# Nanobody substitutions against an RHS repeat protein

The target is an RHS repeat domain-containing protein from Pasteurellaceae.

Target sequence: MQNSDNPTACTTLCTAPDGTTTEFIRNQYGLLTEVKSTVGQRQQLEQFHYDPQHRLTEALDSEQRRIQLGYDDKDRLSRFTNGRGYQWQYGYNAQHKLSRINRPN

Starting nanobody: QLQLVESGGGLVQPGGSLRLSCEASGSVSNIFSTAWYRQAPGKQRELVAWILFEGDTDYADSVKGRFTISRDNAKNTVYLQMNSLRPEDTAIYYCAALQSRGGPLRPHWGKGTPVTVSS

A model of the two together, with the target as the first chain:
Amino acid sequence: MQNSDNPTACTTLCTAPDGTTTEFIRNQYGLLTEVKSTVGQRQQLEQFHYDPQHRLTEALDSEQRRIQLGYDDKDRLSRFTNGRGYQWQYGYNAQHKLSRINRPN
Amino acid sequence: QLQLVESGGGLVQPGGSLRLSCEASGSVSNIFSTAWYRQAPGKQRELVAWILFEGDTDYADSVKGRFTISRDNAKNTVYLQMNSLRPEDTAIYYCAALQSRGGPLRPHWGKGTPVTVSS
Repeated sequence: MQNSDNPTACTTLCTAPDGTTTEFIRNQYGLLTEVKSTVGQRQQLEQFHYDPQHRLTEALDSEQRRIQLGYDDKDRLSRFTNGRGYQWQYGYNAQHKLSRINRPN
Repeated sequence: QLQLVESGGGLVQPGGSLRLSCEASGSVSNIFSTAWYRQAPGKQRELVAWILFEGDTDYADSVKGRFTISRDNAKNTVYLQMNSLRPEDTAIYYCAALQSRGGPLRPHWGKGTPVTVSS
């Protein structure tokens, strides 16, 4: 019998009244890497990927739609690509406040 | 740290309406996006709607014209107004957010709120 405690990963488990379970899986740095939903034998998975500086760069939903995130040289979000491939770009002023939004179309 | 709590789910007849709430608490600043996902028994979890911090929204094709995502910043709450509900909208609805705490974005998920549409 395996315990839910894993020294290389940590989980939080929630069970809904209909028996659906949701697991929130974190890596050894505490970063969320997976959300799994399980009803009976079926599993669905959301995945989150990080760069070496532990910044979220990619998320995959259960329909394999991918969002992508890019950052500027001050670690501020500068680019977001949604699951349909549309891209937003963000610019900041000298006070580090959002000052420009380039929206798709 | 950011916590998300969904509410407003329940049993409703076809053609009815529900409003789901996703209340954020704890460290609620710098939320880049909030989204609603749903998962029906035996189905893949799917994105339903999202709202970005600047106000842009999008919807799954299956809910366009029936569902509306909105945000009340004073209450730190994102809503999903669901109208003209159908049995195929039956699912557990989850709130998820991407938040920055002075750096890269981190995902956060709520525990879900069940919605059942049946006569």

Every structure and binding outcome here comes from prediction, not measurement.

## Mutant 1

Problem: In the starting nanobody, the first baseline, Phe32 rests against target Leu77, Phe80 and Tyr90, while Ser33 has no stable contact. What does Phe32Tyr + Ser33Tyr do?

Solution: The mutant is predicted to bind better and becomes the baseline. Tyr32 keeps only target Leu77, but Tyr33 reaches target Ile67 and Phe80. The added ring may cover enough hydrophobic surface to outweigh the loss, though neither substitution is tested alone.

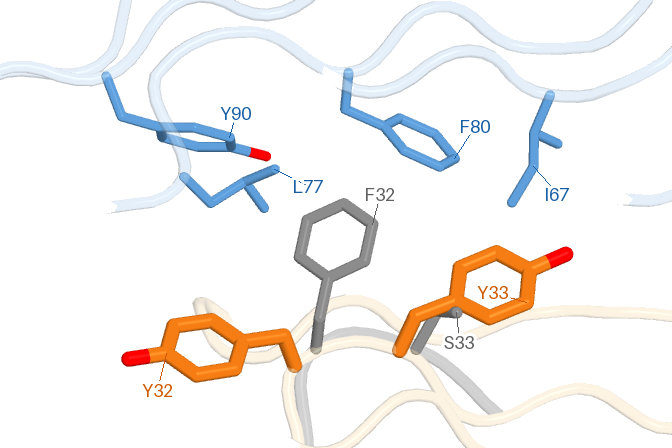
Phe32Tyr + Ser33Tyr, with old side chains gray, new ones orange, and target Ile67, Leu77, Phe80 and Tyr90 blue. Dashes in these pictures mark polar contacts in a single prediction; the text goes by what most predictions agree on, which may be fewer bonds.

## Mutant 2

Problem: Pro107, in the binder's CDR3, lies against target Leu32 and Phe48. How does Pro107Met fare?

Solution: Predicted binding is far weaker, and no reliable pose emerges. Methionine is also hydrophobic, so proline's compact shape or backbone restraint probably matters.

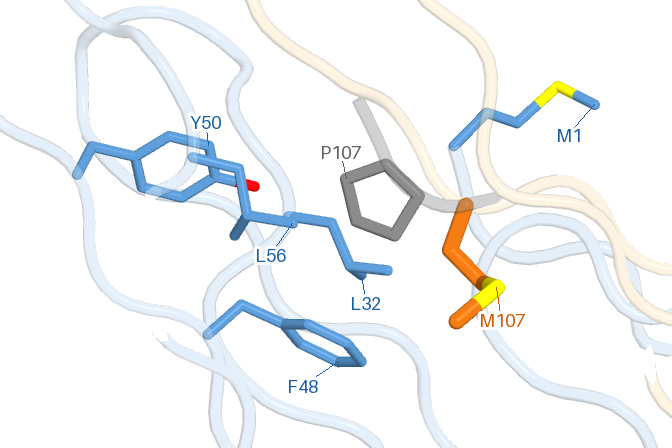
Pro107Met near target Leu32, Phe48, Tyr50 and Leu56.

## Mutant 3

Problem: Binder Glu54 in CDR2 hydrogen-bonds to target Tyr90 and touches target Leu98 and Ile101. Binder Leu105 in CDR3 meets target Tyr71. What follows from Glu54Arg + Leu105Phe?

Solution: The calculation strongly disfavors the pair and cannot place the nanobody with confidence. Reversing a charge near target Arg103, crowding CDR3 with a ring, or both could be responsible.

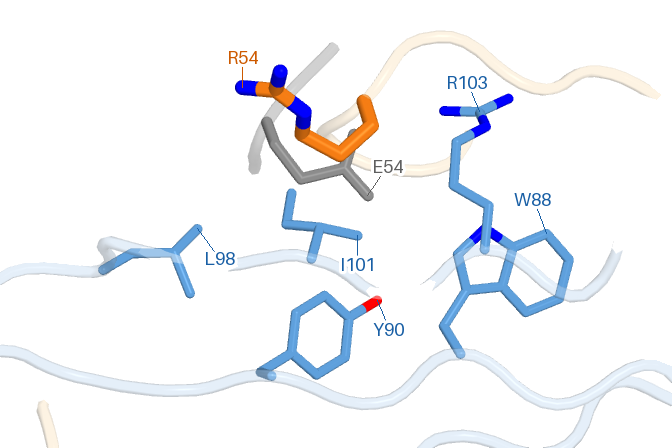
Glu54Arg with target Trp88, Tyr90, Leu98, Ile101 and Arg103.

## Mutant 4

Problem: The binder's Leu98, in CDR3, touches target Leu56 and Leu69. What is the effect of Leu98Glu?

Solution: This is a far poorer predicted binder, with no dependable pose. Burying a carboxylate among leucines likely strips away its water without offering a polar partner.

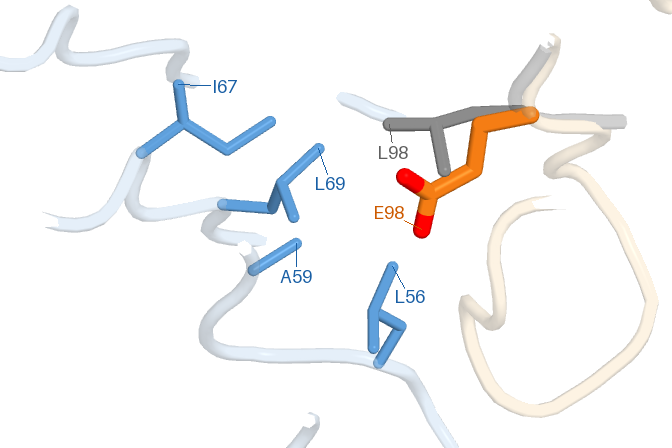
Leu98Glu laid onto the earlier design's pose, beside target Leu56, Ala59, Ile67 and Leu69.

## Mutant 5

Problem: Binder Tyr32 in CDR1 contacts target Leu77, and binder Trp50 in CDR2 contacts target Phe80, Asn82 and Trp88. How does Tyr32Phe + Trp50Thr compare?

Solution: Predicted binding is far stronger, making this the baseline. Phe32 regains target Phe80 and Tyr90, Thr50 makes no lasting contact, and binder Glu54 adds a hydrogen bond to target Trp88. The patch may prefer a ring without a hydroxyl, and removing tryptophan may let CDR2 settle. The two contributions cannot be separated.

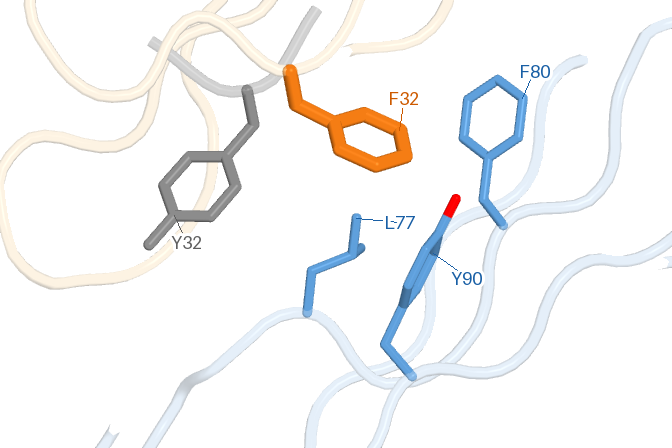
Tyr32Phe with target Leu77, Phe80 and Tyr90.

## Mutant 6

Problem: Binder Phe32 again spans target Leu77, Phe80 and Tyr90, while Arg101 in CDR3 has no regular partner. What does Phe32Ile + Arg101Glu do?

Solution: The mutant is predicted to bind worse. Ile32 reaches only target Leu77, and Glu101 also lacks a partner. Lost aromatic packing is a plausible cause, although the charge reversal could contribute.

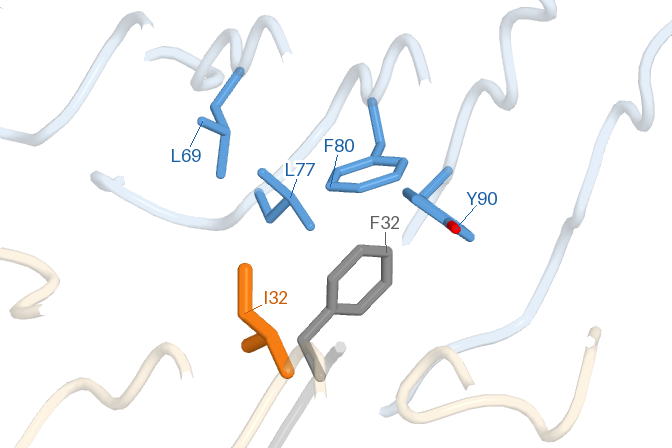
Phe32Ile with target Leu69, Leu77, Phe80 and Tyr90.

## Mutant 7

Problem: Binder Asp56 in CDR2 hydrogen-bonds to target Trp88 and forms a salt bridge with target Arg103. Binder Pro104 in CDR3 sits against target Arg55, Tyr71 and Asp75. What happens with Asp56Leu + Pro104Tyr?

Solution: Predicted binding is much weaker, and the pose is uncertain. Leucine cannot make aspartate's polar interactions, and tyrosine may not fit proline's space, so either could be at fault.

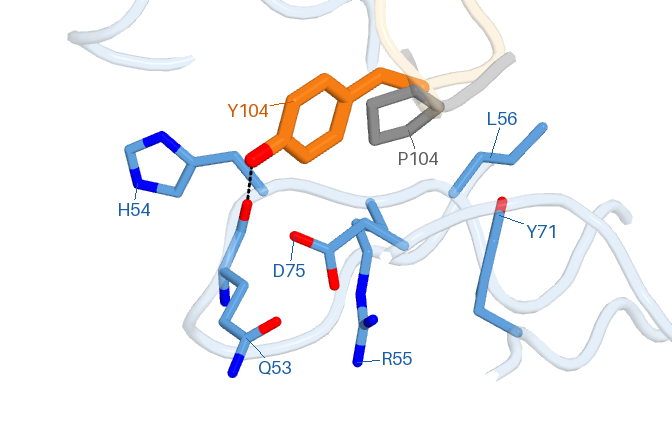
Pro104Tyr near target His54, Arg55, Tyr71 and Asp75.

## Mutant 8

Problem: Binder Tyr33 covers target Ile67 and Phe80, and binder Asp56 engages target Trp88 and Arg103. How does Tyr33Phe + Asp56Ser fare?

Solution: It is strongly disfavored by the calculation. Phe33 keeps the same partners, and Ser56 hydrogen-bonds to both of aspartate's. The salt bridge passes to binder Glu54, which loses its hydrogen bond to target Trp88. These modest changes do not explain so large a drop.

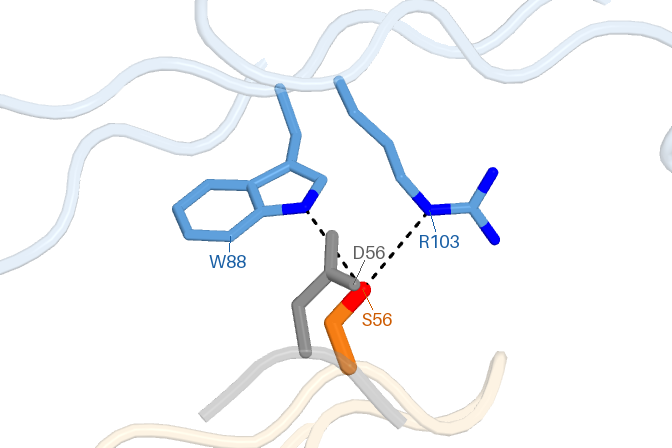
Asp56Ser with target Trp88 and Arg103.

## Mutant 9

Problem: Binder Leu105 touches target Leu69 and Leu77, and its backbone hydrogen-bonds to target Tyr71. Binder Asp56 still pairs with target Trp88 and Arg103. What does Asp56Asn + Leu105Val do?

Solution: The result is a poorer predicted binder. Val105 keeps its contacts and adds packing with target Leu56 and Tyr71, but Asn56 merely rests on target Trp88. Binder Glu54 trades its bond to target Tyr90 for a salt bridge with target Arg103. The altered polar network may be costly, as may binder Pro104 losing target Tyr71 and Asp75.

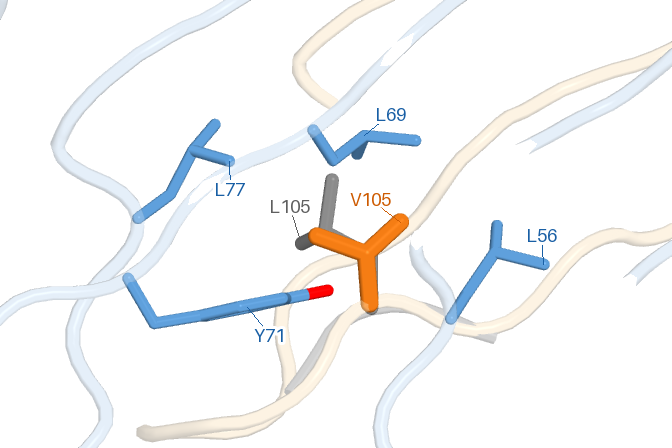
Leu105Val with target Leu56, Leu69, Tyr71 and Leu77.

## Mutant 10

Problem: Phe53, in the binder's CDR2, leans on target Tyr90 and Leu98. What is the effect of Phe53Ile?

Solution: The mutant is predicted to bind better and becomes the baseline. Ile53 touches the same residues, so the contacts offer no clear explanation. A smaller, branched hydrophobic side chain may simply fit more comfortably.

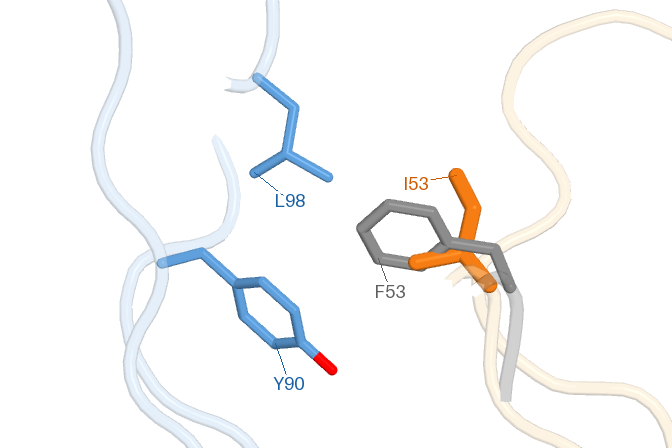
Phe53Ile with target Tyr90 and Leu98.

## Mutant 11

Problem: Gly103, in the binder's CDR3, only grazes target Asp75. How does Gly103Lys compare?

Solution: Predicted binding is far weaker. Lys103 forms a salt bridge with target Asp75, but binder Leu105 and Arg106 lose their hydrogen bonds to target Tyr71 and His54, respectively. Glycine probably permits a loop shape worth more than the new charge pair.

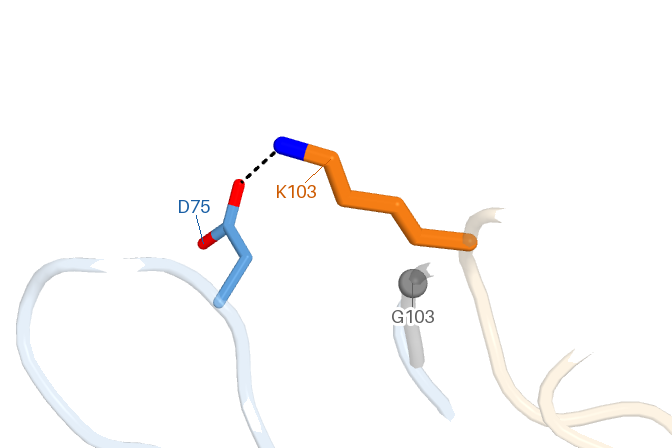
Gly103Lys with target Asp75.

## Mutant 12

Problem: Binder Leu98 now just brushes target Leu56, Leu69 and Phe80. What follows from Leu98Phe?

Solution: Predicted binding is about the same, so the baseline stays. Phe98 contacts target Phe48, Leu56, Ala59, Ile67 and Phe80. This hydrophobic patch appears to accept a ring where it rejects glutamate, yet the extra contact brings no evident gain.

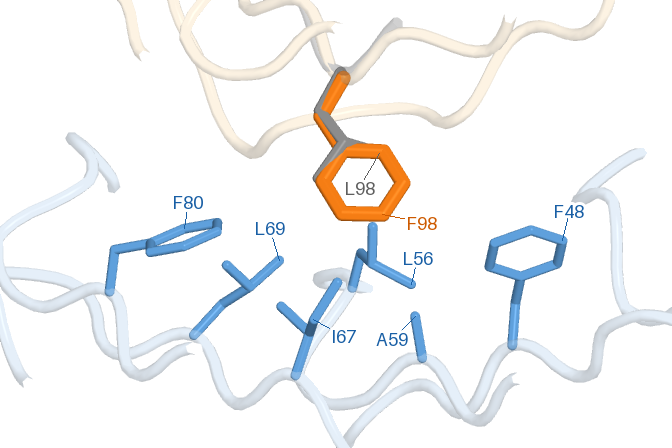
Leu98Phe among target Phe48, Leu56, Ala59, Ile67, Leu69 and Phe80.

## Mutant 13

Problem: Binder Asp56 engages target Trp88 and Arg103, while binder Leu105 meets target Leu69, Tyr71 and Leu77. What happens with Asp56Tyr + Leu105Val?

Solution: The calculation finds little difference, and the baseline stands. Val105 preserves leucine's contacts, while Tyr56 lies on target Trp88 without the hydrogen bond or salt bridge. Aspartate is therefore replaceable here, perhaps because a broad ring compensates in a way asparagine cannot.

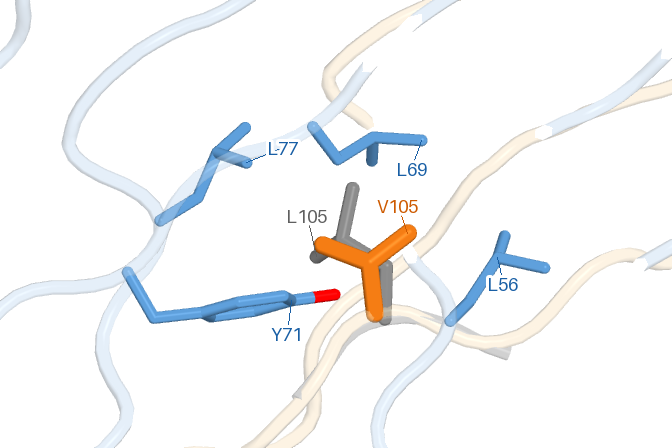
Leu105Val beside target Leu56, Leu69, Tyr71 and Leu77.

## Mutant 14

Problem: In the binder's CDR2, Asp56 and Asp58 form salt bridges with target Arg103 and Arg84, respectively. How does Asp56Ser + Asp58Pro fare?

Solution: It is predicted to bind worse. Ser56 only touches target Trp88, Pro58 has no persistent contact, and binder Tyr59 loses its backbone hydrogen bond to target Arg84. Loosening the hold on that arginine may hurt, but the serine could share responsibility.

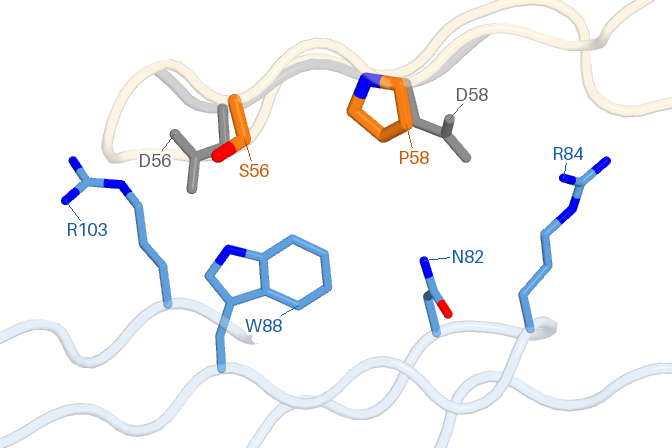
Asp56Ser + Asp58Pro with target Asn82, Arg84, Trp88 and Arg103.

## Mutant 15

Problem: Binder Ile53 contacts target Tyr90 and Leu98, and binder Pro104 contacts target Arg55, Tyr71 and Asp75. What does Ile53Trp + Pro104Leu do?

Solution: This is a much poorer predicted binder, and its pose shifts. Trp53 adds a hydrogen bond to target Tyr90, but Leu104 keeps only target Arg55, and binder Leu105 loses its backbone bond to target Tyr71. Either larger side chain could displace the nanobody.

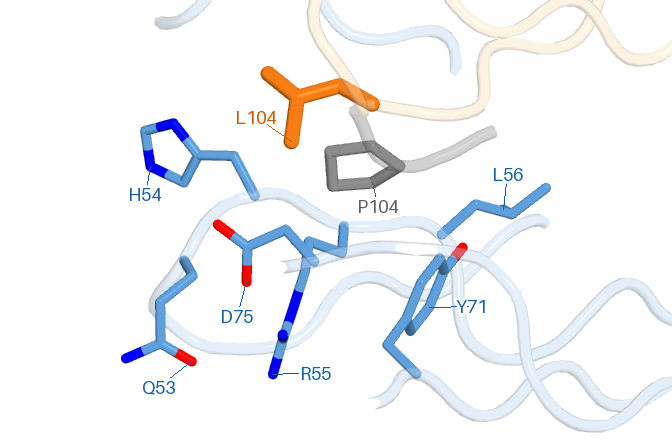
Pro104Leu near target His54, Arg55, Tyr71 and Asp75.

## Mutant 16

Problem: With binder Pro104 against target Arg55, Tyr71 and Asp75, what does Pro104Leu do alone?

Solution: Predicted binding is again far weaker, so this substitution suffices for a large loss. Leu104 only skims target Gln53 and His54, and the neighboring backbone bond to target Tyr71 disappears. Proline likely holds CDR3 in shape, which also fits mutant 7.

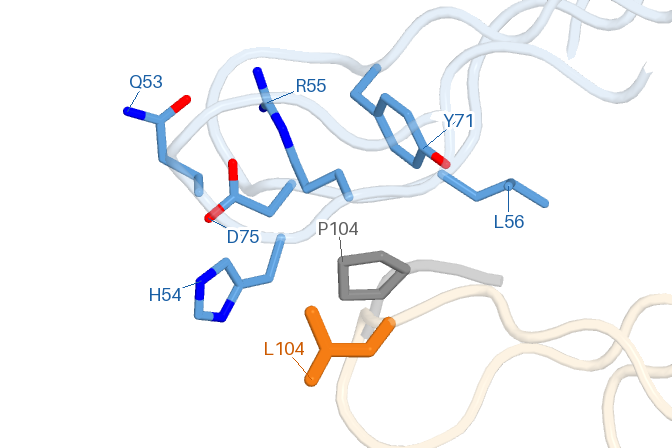
Pro104Leu with target Gln53, His54, Arg55, Tyr71 and Asp75.

## Mutant 17

Problem: Tyr59, in the binder's CDR2, hydrogen-bonds through its backbone to target Arg84. How does Tyr59Gln compare?

Solution: Predicted binding is essentially unchanged, and the baseline is kept. Gln59 makes the same bond, presumably because a backbone interaction depends little on this side chain.

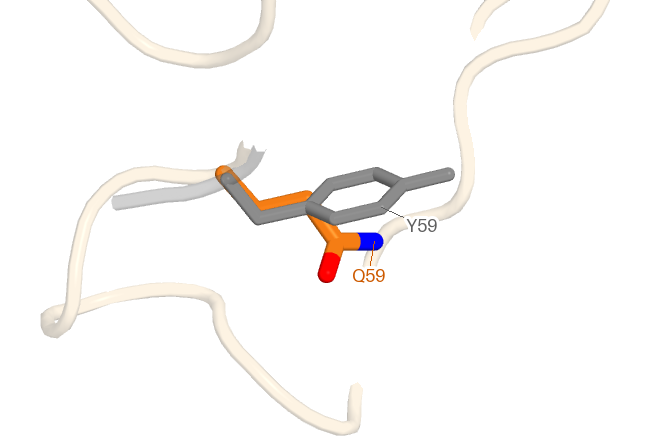
Tyr59Gln, with no target residue close enough to draw.

## What the target wants

The best design is mutant 10, which carries Ser33Tyr + Trp50Thr + Phe53Ile and is predicted to bind far better than the start.

Final nanobody: QLQLVESGGGLVQPGGSLRLSCEASGSVSNIFYTAWYRQAPGKQRELVATILIEGDTDYADSVKGRFTISRDNAKNTVYLQMNSLRPEDTAIYYCAALQSRGGPLRPHWGKGTPVTVSS

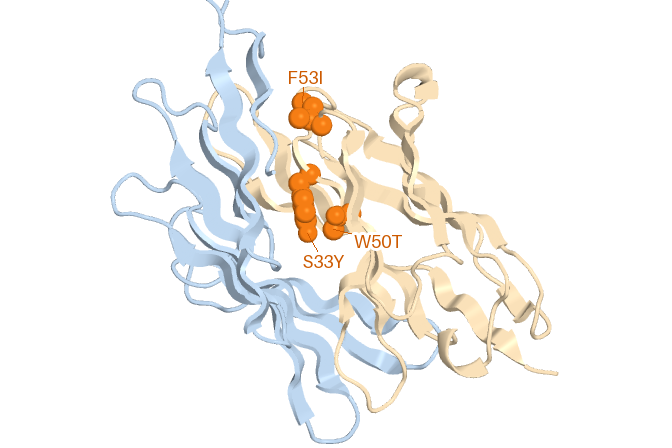
The final complex, with the target pale blue, the binder pale orange, and side chains that differ from the start as orange spheres.

The predictions favor binder Phe32 and Tyr33 over the hydrophobic surface of target Ile67, Leu77, Phe80 and Tyr90. In CDR2, they prefer isoleucine to phenylalanine at 53 and need no tryptophan at 50. Binder Glu54, Asp56, Asp58 and Asp61 supply acidic partners for target Trp88, Tyr90, Arg103 and Arg84. Among replacements at 56, all tested in pairs, only tyrosine comes without a predicted loss.

In CDR3, the predictions favor keeping Gly103, Pro104 and Pro107, which probably position the hydrogen bonds to target Tyr71 and His54, along with hydrophobic side chains at binder positions 98 and 105. Binder Leu52 and Trp109 add packing but are never varied. The calculations argue against an acid at binder position 98 and against replacing that glycine or those prolines with larger residues, even when a new salt bridge results.